# Mutating a minibinder against fluoroacetyl-CoA thioesterase

The target is fluoroacetyl-CoA thioesterase from Micromonosporaceae.

Target sequence: MQEQSEQPLAPGLSARVELTVTDADTARAVGSGDVPVLGTPRVLALVEAATVAATADDMPPGRTTVGLRVELDHLAATPVGRTVAAHARLATVDGRRLRFVVSVTDGAETVARGLVDRVLVDRQRFVERAGGARSDAAAGGRPAAAS

Starting binder: SLHLFENDDIDPLARVFIPNPPKGLDPDDPEDRKVIEQFLEEDKLYEAYFKKKGLPFGPYYVENAF

Structure prediction before any mutation:
Amino acid sequence: MQEQSEQPLAPGLSARVELTVTDADTARAVGSGDVPVLGTPRVLALVEAATVAATADDMPPGRTTVGLRVELDHLAATPVGRTVAAHARLATVDGRRLRFVVSVTDGAETVARGLVDRVLVDRQRFVERAGGARSDAAAGGRPAAAS
Amino acid sequence: SLHLFENDDIDPLARVFIPNPPKGLDPDDPEDRKVIEQFLEEDKLYEAYFKKKGLPFGPYYVENAF
């Protein structure tokens, strides 16, 4: 048993993350357009941060979540100086697959809405497999090559 | 399964879809295999949706309004 204290992630886990929009957060600044309003890539980053925050206190040691799918509708433009809030709620758990319902609001206005799927993984193993280094290191020899 | 993009009543300023293929998952691990298999089945549904809309389907799709 590699994990001695498990805090299984359960539906209902949630978080709220605020962003006060600055020039650095605009479409112009992040390169997604030339207008000085909150850029869509920054909205995406904000909702993902909320999904990470929603599970942080219950994450078992050595485990993390990684992104699997995103569906996001950006519904309204937000000028510099506004404070928006991203909300994430863990809606379903299917094994290690987690589905979050997410939104971003500016007061009563919905700025964005969507779904974010993440998968619970062992951090070290995931990074090693993404690079492929483990399987190469386990091989005793390399295939023979001409030179 | 698709939920958001099968609803044609929404008219967003921008739409983001990231399929994020399950790199780093181990197909020999039963739990990882379940995630991979679900992903592949969903991918077929998303591909059909994008073809029906006349939109390109690939590793990442971002439609920005601004």

All structures and binding effects described here are computed, not measured.

## 1. N20I and G24L

Binder N20, in the first strand, lies against target G67 and L68 and hydrogen-bonds to the G67 backbone. Binder loop residue G24 grazes target F126, R129 and A130.

The mutant outperforms the starting design in silico and becomes the parent. I20 pairs its backbone with target L68, while L24 rests on F126 and A130 and forms a backbone hydrogen bond to R129. Longer strand pairing or added nonpolar contact could be responsible.

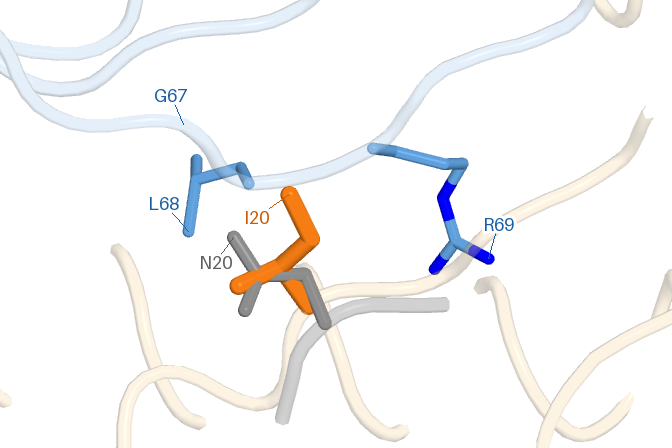
N20I near target G67, L68 and R69, with the old side chain gray, the new one orange and target residues blue. Dashes in these pictures mark polar contacts in a single prediction; the text counts only contacts that most of the models share.

## 2. H3F

Binder loop residue H3 touches target E71, D73, G114 and L115, and its backbone hydrogen-bonds to E71.

Predicted affinity rises, and H3F is kept. F3 retains only the L115 contact, while binder D29 gains a salt bridge to target R96. Phenylalanine may suit the nonpolar leucine better than histidine does.

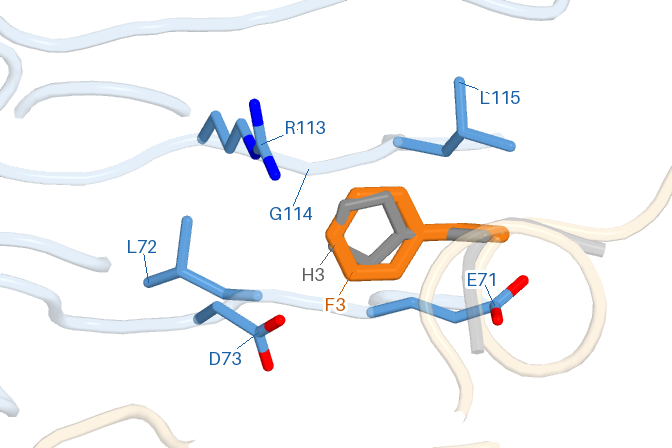
H3F near target E71, D73 and L115.

## 3. F39Y

F39, in the binder's helix, sits against target L68 and R69, with a backbone hydrogen bond to R69.

The mutant scores level with the parent and is set aside. Y39 makes the same contacts, so its hydroxyl apparently adds little.

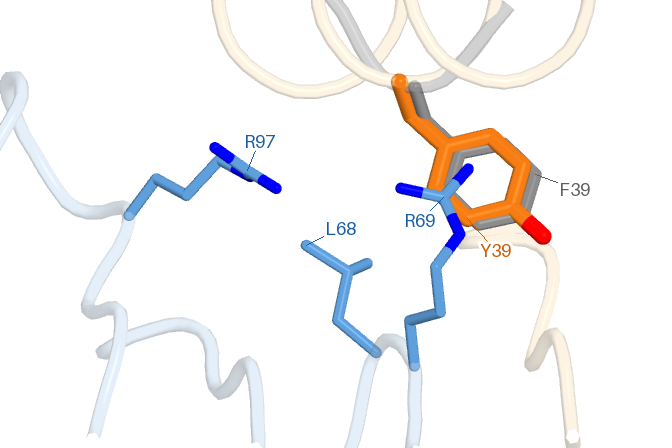
F39Y beside target L68, R69 and R97.

## 4. D43S

Binder helix residue D43 forms a salt bridge with target R69.

Predicted affinity falls, so D43 stays. Serine still hydrogen-bonds to R69, but binder L25 loses its backbone bond to target R129. In this parent, a neutral hydroxyl seems a poor substitute for the charge.

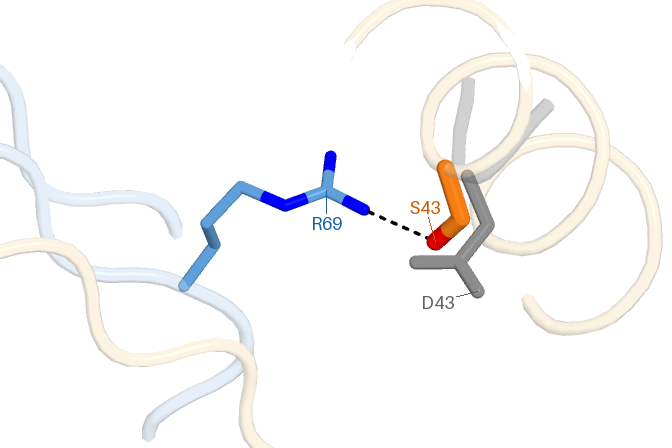
D43S beside target R69.

## 5. N7D

Binder loop residue N7 only brushes target R113.

The mutant scores far below the parent and is discarded. D7 has no stable target contact, and binder I18 now touches target L44. These contacts do not explain so large a drop.

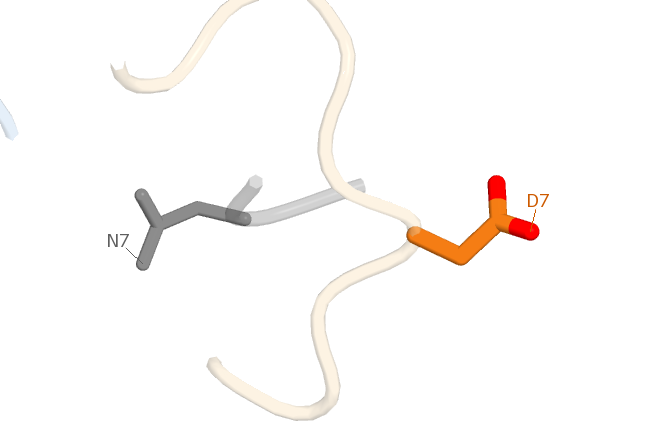
N7D, with the parent binder superimposed on the mutant's pose.

## 6. P19S

P19, in the binder's first strand, makes glancing contact with target L68 and R69.

The modelled interface improves, making this mutant the parent. S19 hydrogen-bonds to target R69, and the binder's L2 backbone to target R99, although some packing around target L68 is lost. Serine may help by adding a hydroxyl and relieving proline's constraint on the strand.

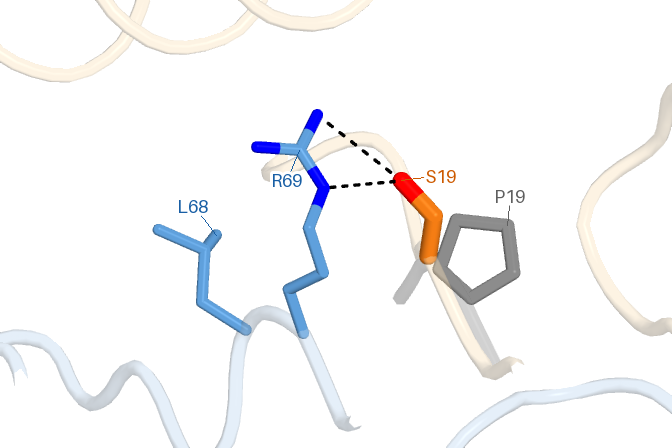
P19S beside target L68 and R69.

## 7. D43S and K53H

In the binder's helix, D43 pairs with target R69, while K53 has no lasting target contact.

Predicted affinity holds steady, and neither mutation is kept. S43 hydrogen-bonds to R69, and H53 stays off the interface. Binder S19, now also engaging R69, may make the charge at 43 more dispensable, though an effect of K53H cannot be excluded.

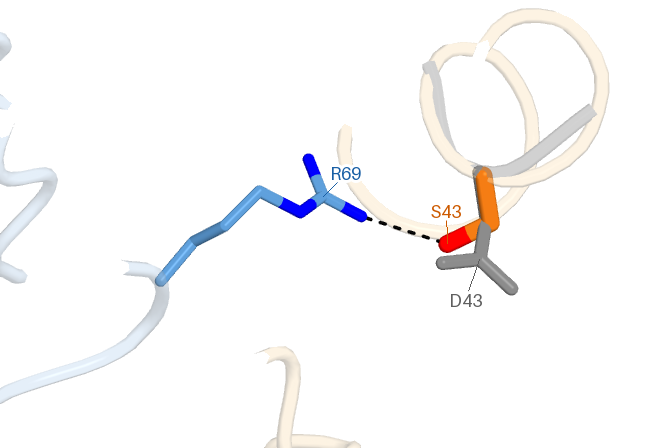
D43S next to target R69.

## 8. L2S and L24G

Both positions lie in binder loops. The L2 backbone hydrogen-bonds to target R99, and L24 covers target F126, R129 and A130.

The mutant scores about the same, so the parent stands. G24 gives up most of that packing, while S2 and the binder's F3 backbone hydrogen-bond to target E71. Either the leucines contribute little or the rearranged N-terminus compensates.

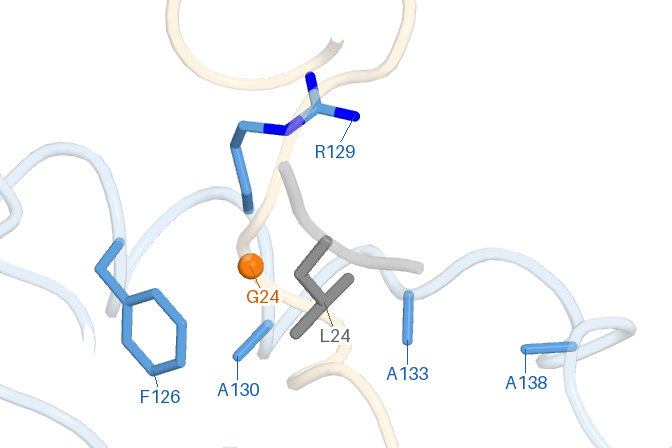
L24G near target F126, R129 and A130.

## 9. A14S and L24V

Binder strand residue A14 pairs its backbone with target H74. Binder L24 leans on the target helix at F126, R129 and A130.

The mutant is predicted to bind far worse and is dropped. It cannot be placed reliably on the target, so contacts offer no explanation. Serine might disturb the strand, or branched valine the loop, but neither is tested alone.

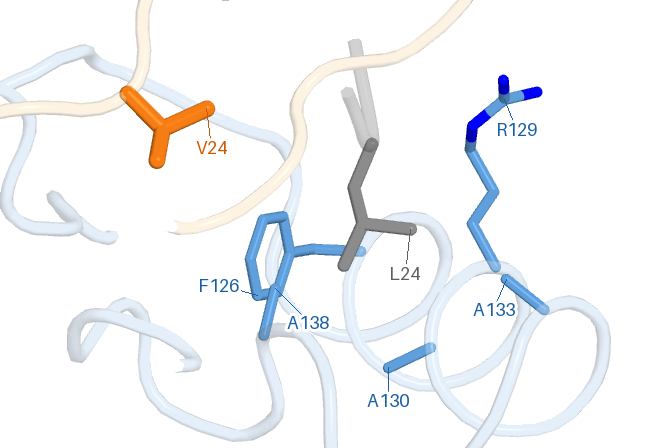
L24V, overlaid on the parent's pose, near target F126, R129 and A130.

## 10. F5Q and F17V

Binder loop residue F5 lies across target E71, L72 and D73, and binder strand residue F17 against target R69 and E71.

The modelled interface deteriorates, and both phenylalanines stay. Q5 loses steady contact, and V17 scarcely reaches target V70 and E71. The rings probably cover this target strand better, though their separate contributions are unknown.

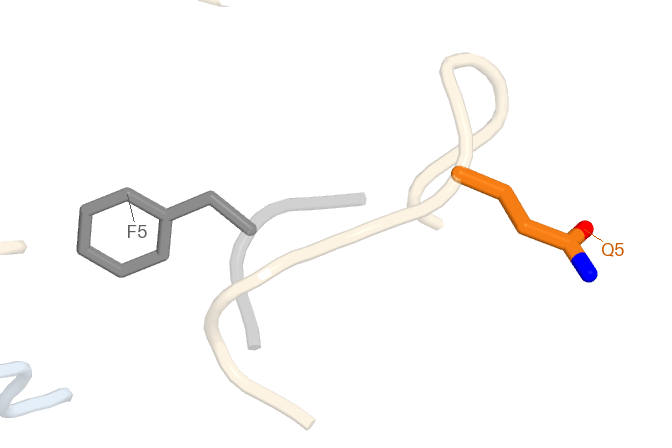
F5Q, with the parent binder superimposed on the mutant's pose.

## 11. N7D

In the present parent, binder loop residue N7 has no persistent target contact.

Predicted affinity is essentially unchanged, and N7 stays. D7 forms a salt bridge with target R113, perhaps offset by binder F5 leaving target L72 and D73. The contrast with mutant 5 shows how a mutation's effect can depend on its parent.

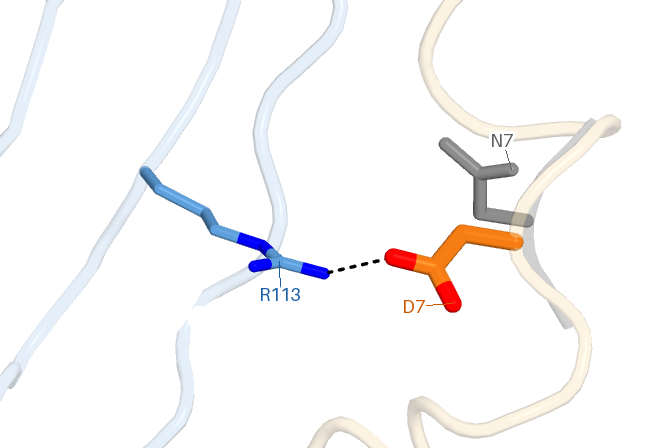
N7D beside target R113.

## 12. I10F

Binder loop residue I10 rests against target R113.

The mutant scores on a par with the parent and is not adopted. F10 also rests on R113, suggesting that either nonpolar side chain serves.

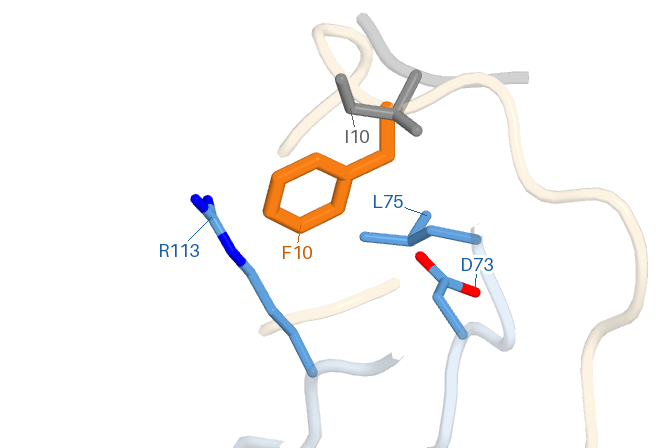
I10F near target D73, L75 and R113.

## 13. Y60V

Y60, in the binder's second strand, has no regular partner on the target.

Predicted binding is similar, and the parent is retained. V60 likewise finds no partner, which probably explains the tolerance.

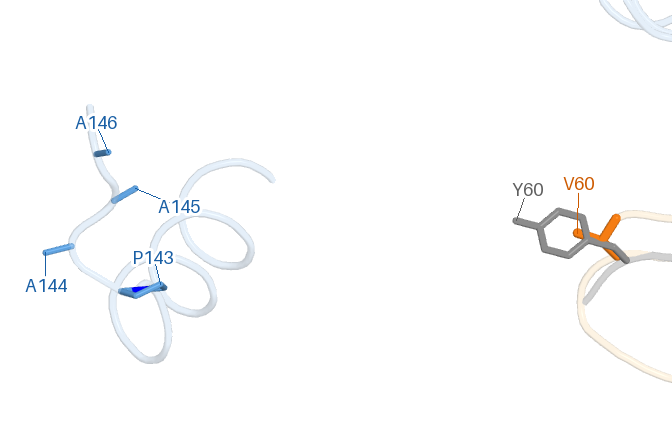
Y60V with target P143, A144, A145 and A146.

## 14. D9E

Binder loop residue D9 makes no sustained target contact.

The mutant matches the parent in silico and is set aside. Glutamate preserves the charge, and its extra length brings no new contact.

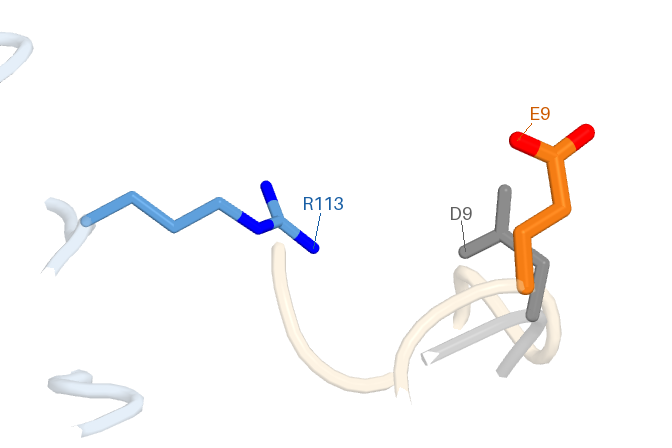
D9E near target R113.

## 15. P22Q

Binder loop residue P22 sits against target L68.

The mutant underperforms in silico, so P22 stays. Q22 keeps that contact, reaches target F126 and hydrogen-bonds to the G67 backbone, but binder F5 and L25 lose packing. Proline's rigidity may be worth more than the added contacts.

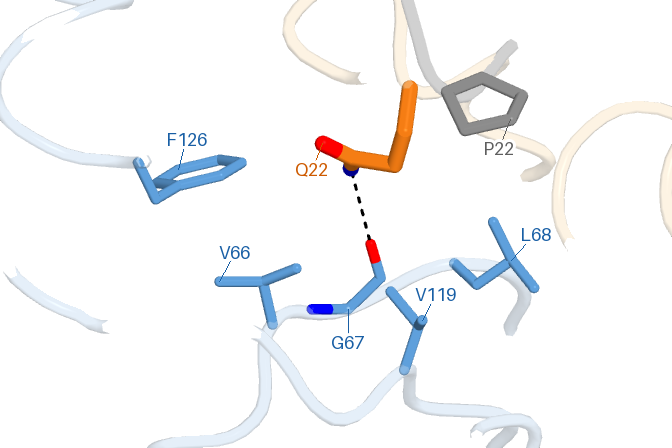
P22Q near target G67, L68 and F126.

## 16. V35M

Binder helix residue V35 nestles among target R96, R97 and V119.

Predicted affinity falls, and valine is retained. M35 loses R97, and binder L25, D29 and Q38 also shed contacts. The longer side chain probably fits poorly and displaces its neighbours.

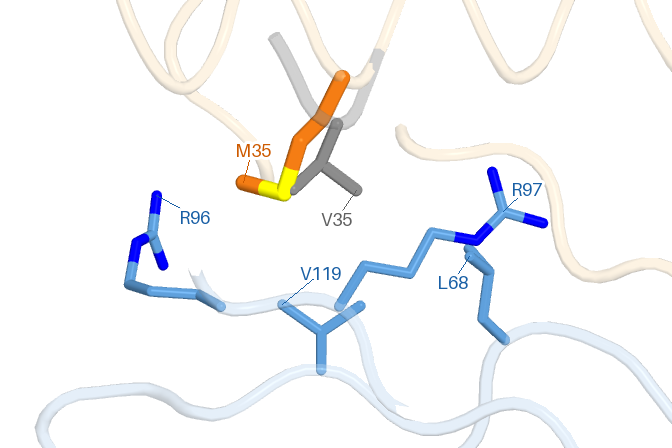
V35M among target L68, R96, R97 and V119.

## 17. K34R and E42W

On the binder's helix, K34 forms a salt bridge with target D94. Binder E42 bridges target R69, R97 and R99, despite the like charge of target D117 nearby.

The modelled interface deteriorates sharply, and both mutations are discarded. R34 loses its partner, and W42 only skims R69 and R97. Removing an acid from the arginine cluster is a plausible cause, but K34R may contribute.

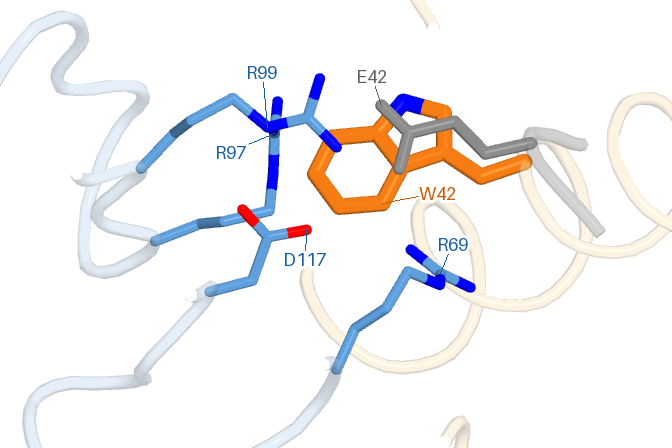
E42W near target R69, R97, R99 and D117.

## 18. L2F

Binder loop residue L2 hydrogen-bonds through its backbone to target R99.

The mutant is predicted to bind about equally well, and the parent stands. F2 keeps the bond, as expected for an interaction made by the backbone.

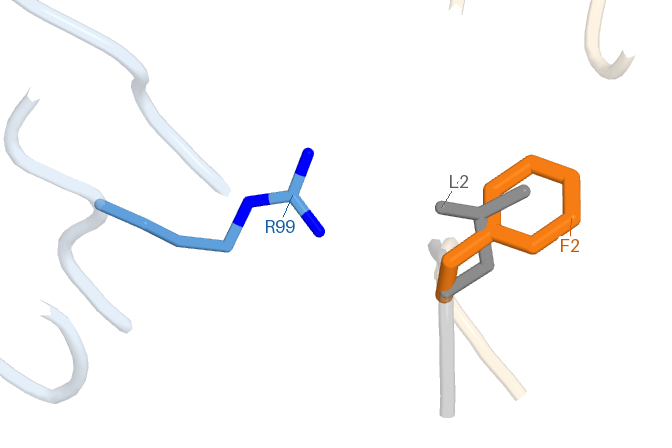
L2F beside target R99.

## The final design and what the predictions favor

The best design is mutant 6, which carries H3F, P19S, N20I and G24L and scores far above the starting binder.

Final sequence: SLFLFENDDIDPLARVFISIPPKLLDPDDPEDRKVIEQFLEEDKLYEAYFKKKGLPFGPYYVENAF

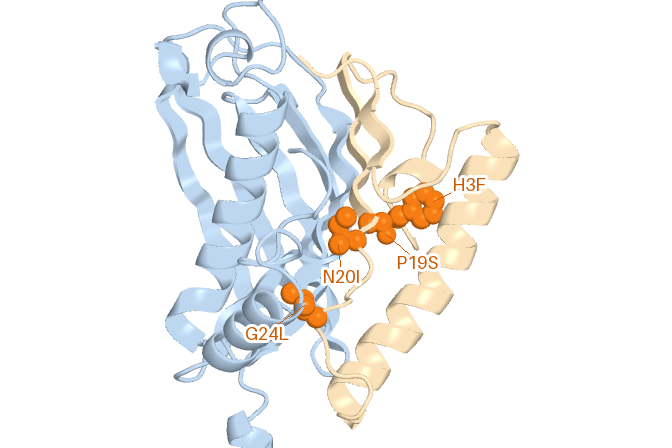
The final complex, with the target pale blue, the binder pale orange and side chains that differ from the start as orange spheres.

The predictions favor a binder strand, residues 13 to 20, whose backbone pairs with target H74, L72, V70 and L68. Serine is preferred to proline at binder position 19, and phenylalanine to histidine at 3. Aromatic binder residues F5 and F17 cover the target strand. Binder I20 and L24 help when introduced together, though L24 is not always needed.

The target's arginines appear to want acidic partners: binder E42 for R69, R97 and R99, and, less consistently, binder D43 for R69. Binder D26, D29 and D32, never mutated, engage the target's R96 and R125 patch. The models also prefer compact valine at binder position 35 and proline at 22.

On the binder, the changes to avoid are V35M, P22Q and the pairs F5Q with F17V, K34R with E42W, and A14S with L24V. N7D and D43S bring no predicted gain and can be costly, depending on the parent.